Fitting a helical minibinder to a PTS IIA component

A helical surface that mixes leucines and methionines with charged and hydroxyl-bearing side chains poses a double problem: a binder must cover the nonpolar groups without stranding the polar ones. The cellobiose-specific IIA component of the Enterococcus PTS system presented such a surface to an 81-residue minibinder with two helices.

Target sequence: MENKLVEEDWIIGLILQGGSARSLAMQAIDQASIGQYQQSEALMSQAHEALSIAHDYHSLLTHETIEEAVLPTPLLLMHGQDHLMSAITTIDMADRMILLYRRLDKGGI

Starting binder: MSEREKLIEDVDKFLKQKRKLLDKADDINKRAEDGGVDDEEIEKVIFKLIRFIVQSFDLMQRAAKAFMKAEKEFERRRKDS

The two are predicted to dock like this:
């Protein structure tokens, strides 16, 4: 019973840190779009840190096999994984977009 | 097909499209080092990347709705027991 509450805390942590990573990456994109590359890099560093914490929560969940499901634990885990997917996607795209914005600023040559 | 099964299928399609888009962005960034890419091509890829981020938010929202629906069903069964 208490192990189940700890797993729910890990899923909540995954969602919160994934959301933080996504938000910071979006802010980094915004800063790059207006030429603030130093601030953009600082925000991406923070986004990667939050993502690392989210990955830690996910690793805890995947190493602790969730026994036969008591609803809604499998759906909560699936939801947490979708938050992680969204955060990773945002960061992956942001990394490429920041470089592209820099190239636009330099004339692409 | 259930909403859950549809969601799983849509995530698979999303991940396949993600890889293609990342490969395209990486190619453009590499070619831009040599000066072989104009600004219009760069801008088109930026727009595609932004749109793809929005699609990830939509998938996350669908997962949240599925979770809330399952919670309501769990509460109803507990009350009926």
């Amino acid at each position: 019973m208490e192990n189940k509450l700890v797993e729910e805390d890990w899923i909540i942590g995954l969602i919160l840190q994934g959301g933080s990573a996504r938000s910071l990456a979006m802010q980094a994109i915004d800063q790059a779009s207006i030429g603030q590359y130093q601030q953009s890099e600082a925000l991406m560093s923070q986004a990667h840190e939050a993502l690392s914490i989210a990955h830690d929560y996910h690793s805890l969940l995947t190493h602790e096999t969730i026994e036969e499901a008591v609803l809604p634990t499998p759906l909560l885990l699936m939801h947490g994984q979708d938050h992680l997917m969204s955060a990773i996607t945002t960061i992956d795209m942001a990394d490429r977009m920041i470089l592209l914005y820099r190239r636009l600023d330099k004339g692409g040559i | 097909m259930s909403e859950r099964e549809k969601l799983i299928e849509d995530v698979d399609k999303f991940l396949k499209q993600k890889r293609k888009l990342l490969d395209k962005a990486d190619d453009i960034n590499k070619r831009a080092e040599d000066g072989g890419v104009d600004d219009e091509e760069i801008e088109k890829v930026i727009f595609k990347l932004i749109r793809f981020i929005v699609q990830s938010f939509d998938l996350m929202q669908r997962a949240a709705k599925a979770f809330m629906k399952a919670e309501k069903e769990f509460e109803r069964r507990r009350k009926d027991s």

Every structure described here, and every gain, loss or tie, was computed rather than measured. Each trial made mutations in the template, meaning the best binder so far.

Trial 1 changed E to R at position 43 and V to M at position 45, both in the binder's second helix. Against the starting design, predicted binding favored the variant, which became the template. Position 43 still lay against target L104, and position 45 against target L100. Longer side chains may have covered these leucines better, but neither mutation was tested alone.

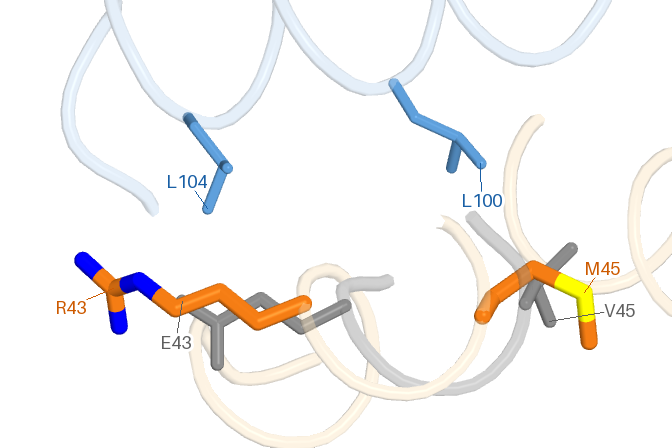
E to R at position 43 and V to M at position 45 near target L100 and L104, with old side chains gray, new ones orange and target residues blue. Here and below, any dashes link polar atoms that lie close in one sampled model; a bond that most other predictions lack is treated as absent in the text.

Trial 2 changed L to F at position 22 and R to H at position 78. Modelled binding fell sharply. In the first helix, F22 kept the leucine's contacts with target D92, M93 and R96, but binder K18 lost its salt bridge to D92. Position 78 had no steady contact in either form, so crowding by the ring seemed the likelier cause.

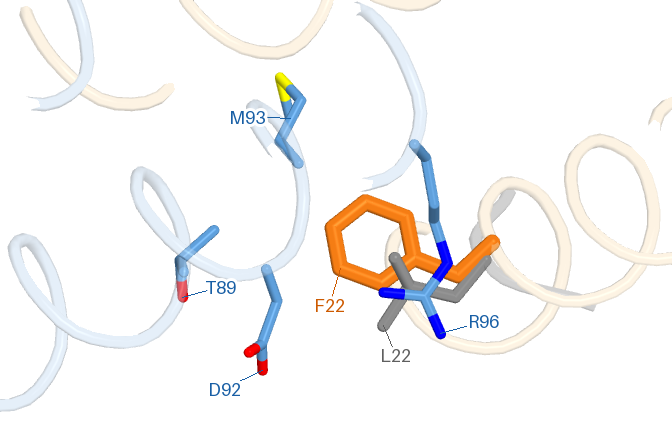
L to F at position 22, with target T89, D92, M93 and R96.

Trial 3 changed A to I at position 25 and A to Q at position 64. The variant would be expected to bind far more weakly than the template. I25 still met target R96 and Q64 made fuller contact with target H79, but binder N29 left target L100. A branched side chain may have been too bulky where alanine had fitted.

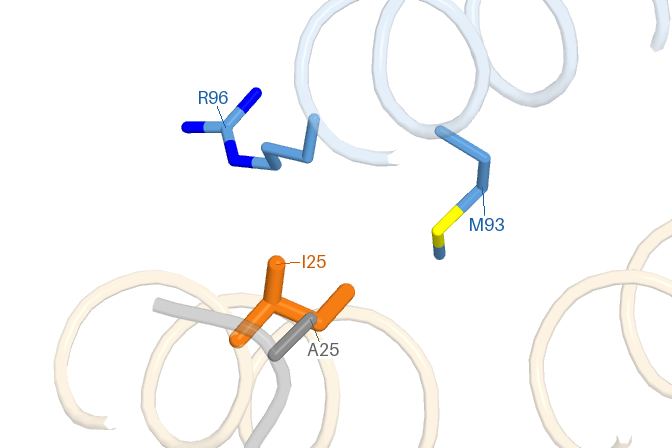
A to I at position 25, with target M93 and R96.

Trial 4 changed E to D at position 71 and R to A at position 78. The model left binding essentially unaltered, and the template stayed. D71 rested on target L75, which the glutamate had only grazed, while position 78 remained free. This end of the second helix appeared tolerant.

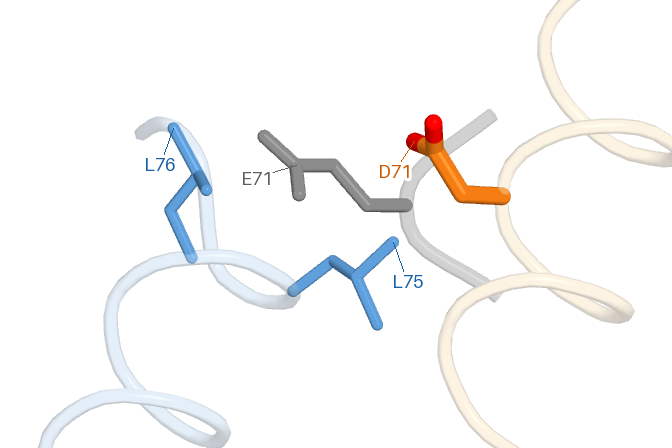
E to D at position 71, with target L75 and L76.

Trial 5 changed K to Y at position 18 and I to D at position 42. The predicted advantage lay heavily with the template, and the variant could not be placed reliably. K18 had hydrogen-bonded to target T89 and paired with target D92, while I42 had covered target L100 and L104. Removing a complementary charge and setting a carboxylate against leucines could each have been costly.

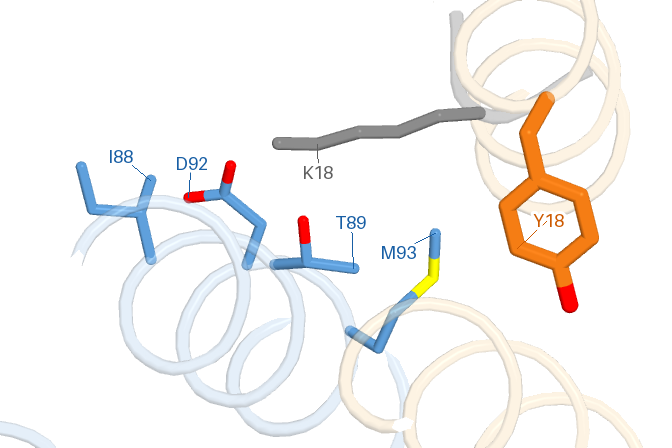
K to Y at position 18, with the variant laid onto the earlier design's pose beside target I88, T89, D92 and M93.

Trial 6 changed R to E at position 43 and E to A at position 75. Computed binding moved neither up nor down appreciably, so R43 was kept. The restored glutamate still touched target L104, and position 75 had no steady partner, although binder N29 lost its hydrogen bonds to target R103. This hinted that M45 mattered more than R43 in the first trial.

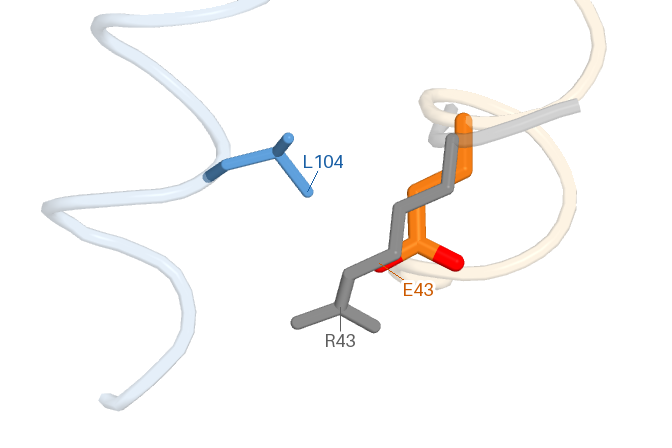
R to E at position 43, with target L104.

Trial 7 changed F to Y at position 14 and F to I at position 74. One would expect weaker binding from this variant. Y14 formed a hydrogen bond to target T89, which the phenylalanine had scarcely reached. However, I74 gave up most of the old ring's contact with target L71 and L75, and binder M60 left target H83. The new bond did not ensure a net gain.

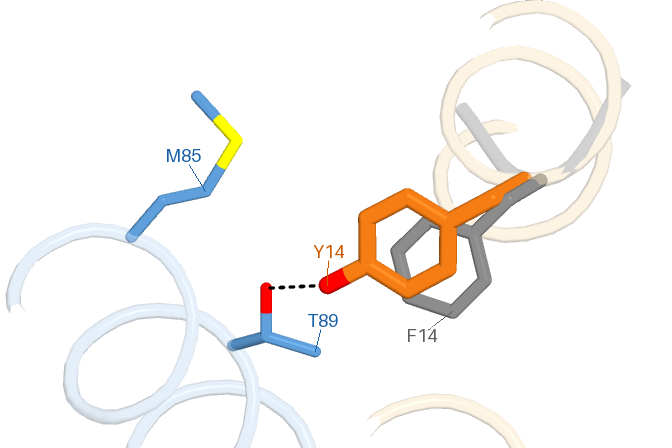
F to Y at position 14, with target M85 and T89.

Trial 8 changed A to S at position 32 and F to A at position 74. Predicted binding was about the same, and neither mutation was retained. S32 stayed against target R103 and added a hydrogen bond, while A74 lost steady contact altogether. Unless gains elsewhere masked a cost, F74 was dispensable, which cast suspicion on Y14 in the previous trial.

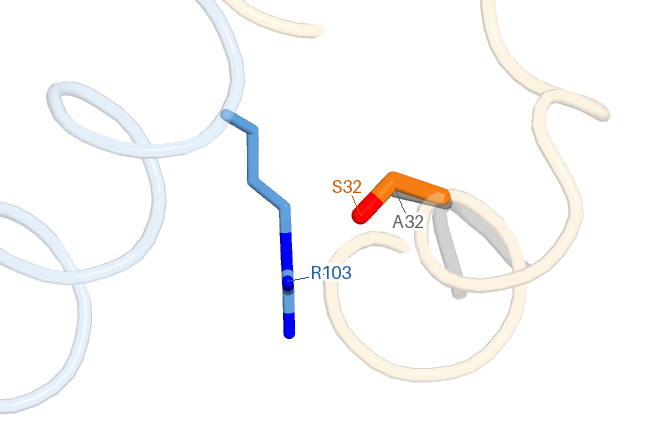
A to S at position 32, with target R103.

Trial 9 changed D to W at position 39 and A to V at position 70. The comparison of modelled binding favored the template. V70 improved contact with target L75, but W39 only brushed target L104, where the aspartate had rested, and binder N29 lost a hydrogen bond to target R103. The large ring apparently found no useful surface.

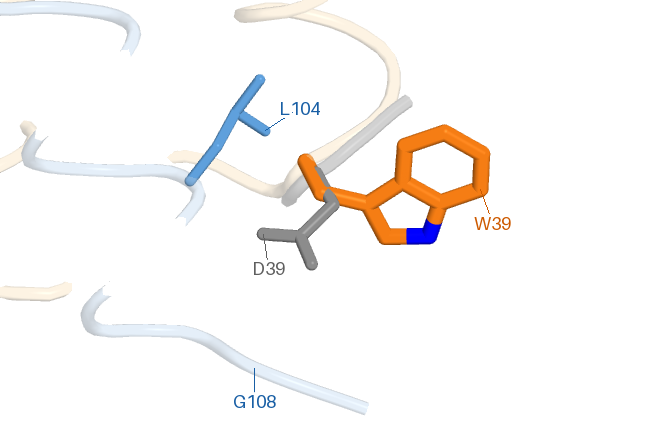
D to W at position 39, with target L104 and G108.

Trial 10 changed F to S at position 14 and I to F at position 42. In the model, binding dropped steeply. S14 lost the ring's marginal contact with target T89, while F42 added target R103 to the isoleucine's partners, L100 and L104. The contacts did not explain so large a fall.

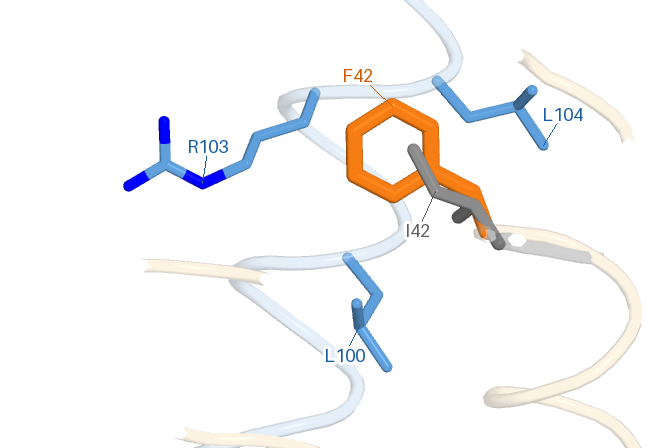
I to F at position 42, with target L100, R103 and L104.

Trial 11 changed L to Y at position 22 and F to V at position 67. The variant was expected to bind less tightly. V67 traded target M78 for L75 and H79. Y22 kept the leucine's partners, but binder K18 lost its hydrogen bond to target T89. Both rings tried at position 22 thus coincided with a disturbed K18, suggesting limited room.

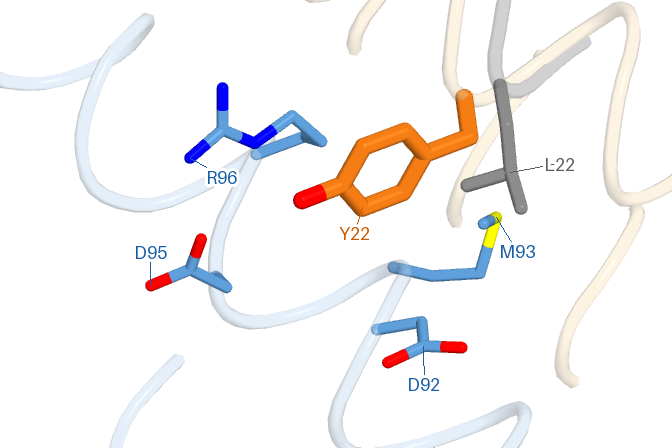
L to Y at position 22, with target D92, M93, D95 and R96.

Trial 12 changed I to V at position 42 and F to W at position 52. Computed binding was greatly diminished. V42 still touched target L100 and L104, and W52 still touched target T89 and M93, yet the hydrogen bonds from binder K18 to T89 and binder N29 to target R103 disappeared. The larger ring may have wedged the partners apart, or valine may have underfilled its site.

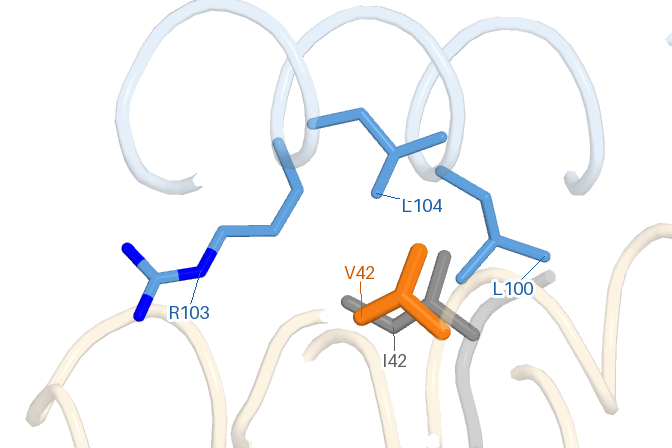
I to V at position 42, with target L100, R103 and L104.

Trial 13 changed N to L at position 29 and F to V at position 52. The predicted advantage went to the variant, which became the template. L29 gave up the asparagine's hydrogen bonds to target R103, kept L99 and L100, and reached R96. V52 retained target M93 but released T89, and binder S56 gained a hydrogen bond to target S86. A nonpolar side chain against leucines and less bulk at position 52 were both plausible contributors.

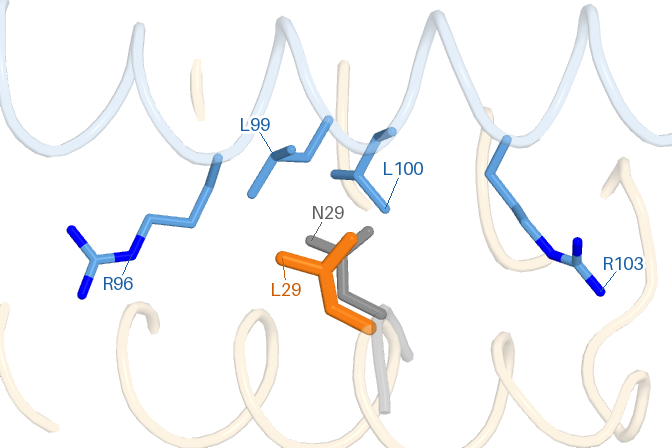
N to L at position 29, with target R96, L99, L100 and R103.

Trial 14 changed L to Q at position 49 and M to V at position 68. Modelled binding declined sharply, and the binder shifted on the target. L49 had lain against target M93, R96 and M97, whereas Q49 touched T89 and M93 and hydrogen-bonded to D92. Position 68 had no steady contact in either form, so an amide probably suited the methionine patch poorly.

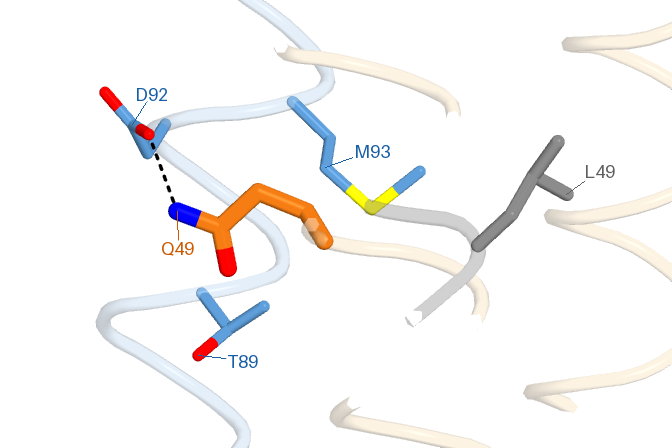
L to Q at position 49, with the old binder laid onto the new pose beside target T89, D92 and M93.

Trial 15 changed K to R at position 18 and L to W at position 49. Far weaker binding would be expected, and no dependable arrangement emerged. Arginine preserved the charge that had paired with target D92, but its broader head may not have fitted beside target T89. Tryptophan could equally have overfilled the leucine's place on target M93 and M97.

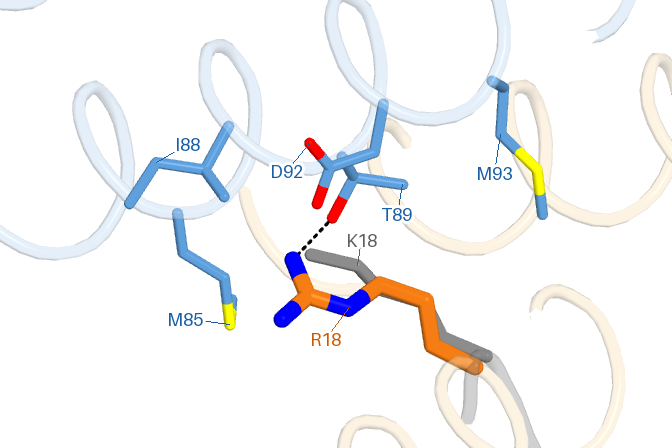
K to R at position 18, with target M85, I88, T89, D92 and M93.

Trial 16 changed A to G at position 32 and A to H at position 64. The model expected little change in binding, and the template stood. G32 lost side-chain contact with target R103 but kept the backbone hydrogen bond, while H64 settled against target H79. This apparent room at position 64 pointed back to I25 as the likelier problem in trial 3.

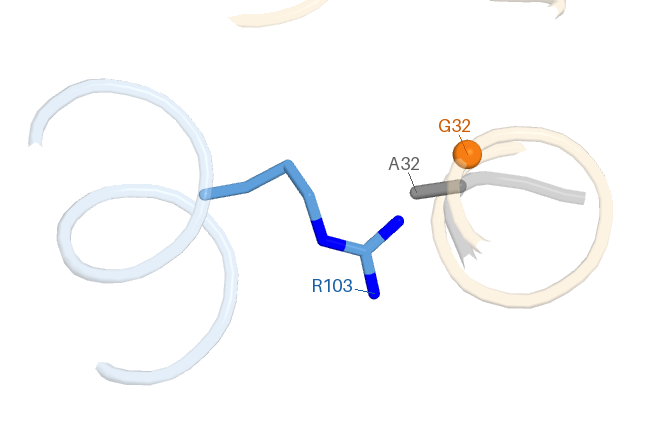
A to G at position 32, with target R103.

Trial 17 changed L to M at position 29 and M to K at position 60. On predicted binding, the template came out ahead. M29 kept target L99 and L100 but lost R96, and K60 kept target H83 and S86 but lost R22. Repulsion between the lysine and R22 may have contributed.

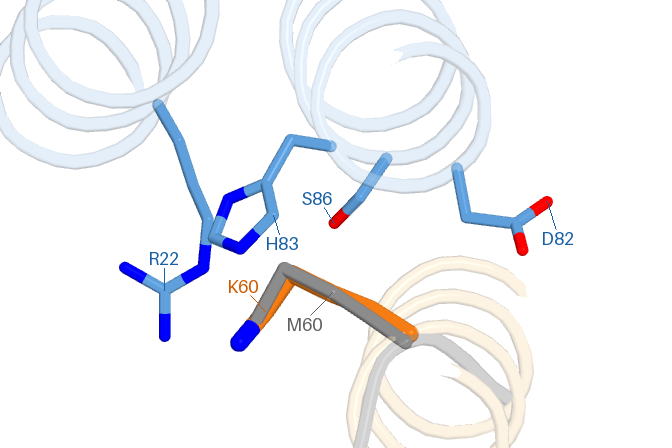
M to K at position 60, with target R22, D82, H83 and S86.

Trial 18 changed K to Y at position 18 and I to Y at position 46. Computed binding fell far below the template's, with no trustworthy placement. Tyrosine could not reproduce the lysine's salt bridge to target D92, and it may have been too large for the isoleucine's place against target L100 and Y101.

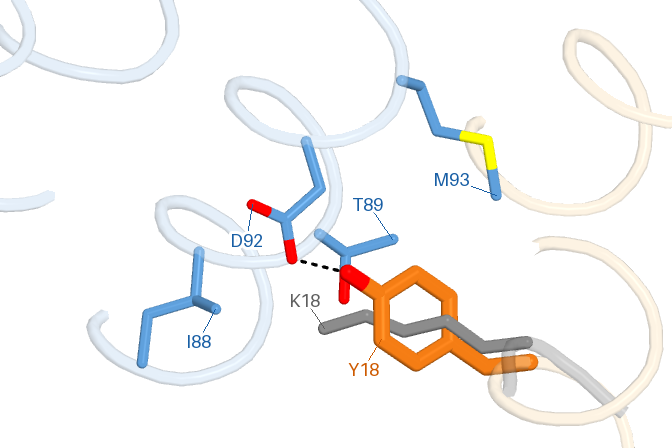
K to Y at position 18, with target I88, T89, D92 and M93.

The best design came from trial 13 and differed from the start by L29, R43, M45 and V52. It was predicted to bind better than the start, through a confidently modelled interface.

Final binder: MSEREKLIEDVDKFLKQKRKLLDKADDILKRAEDGGVDDEEIRKMIFKLIRVIVQSFDLMQRAAKAFMKAEKEFERRRKDS

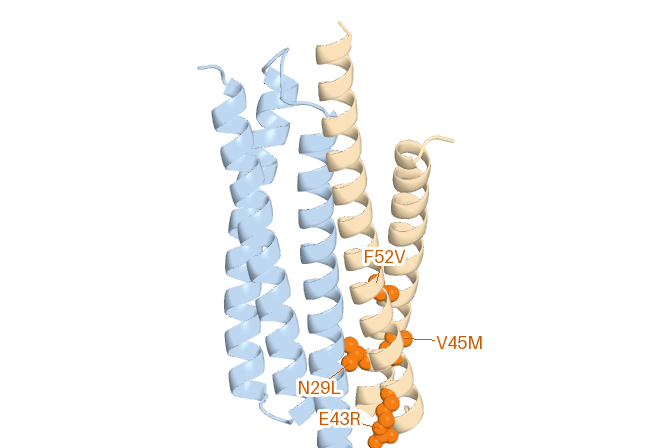
The final complex, with the target pale blue, the binder pale orange and the side chains that differ from the start as orange spheres.

The predictions favored medium-sized nonpolar side chains along target M93, M97, L99, L100 and L104, supplied by binder L22, L29, I42, M45, I46, L49 and V52. They also favored lysine at position 18, bonded to target T89 and D92; every variant replacing it lacked a reliable placement, though each carried a second mutation. Binder D26 paired with target R96 and S56 with target S86, while A25 stayed small and M60 stayed uncharged beside target R22.

The predictions disfavored variants with bulky rings at positions 22, 42, 46 and 49, tryptophan at 39 or 52, or polar groups at 42 and 49, although paired mutations left individual blame uncertain. Positions 32, 43, 71 and 75 appeared more permissive. Overall, the model favored a close nonpolar fit around an intact salt bridge over added bulk or extra hydrogen bonds.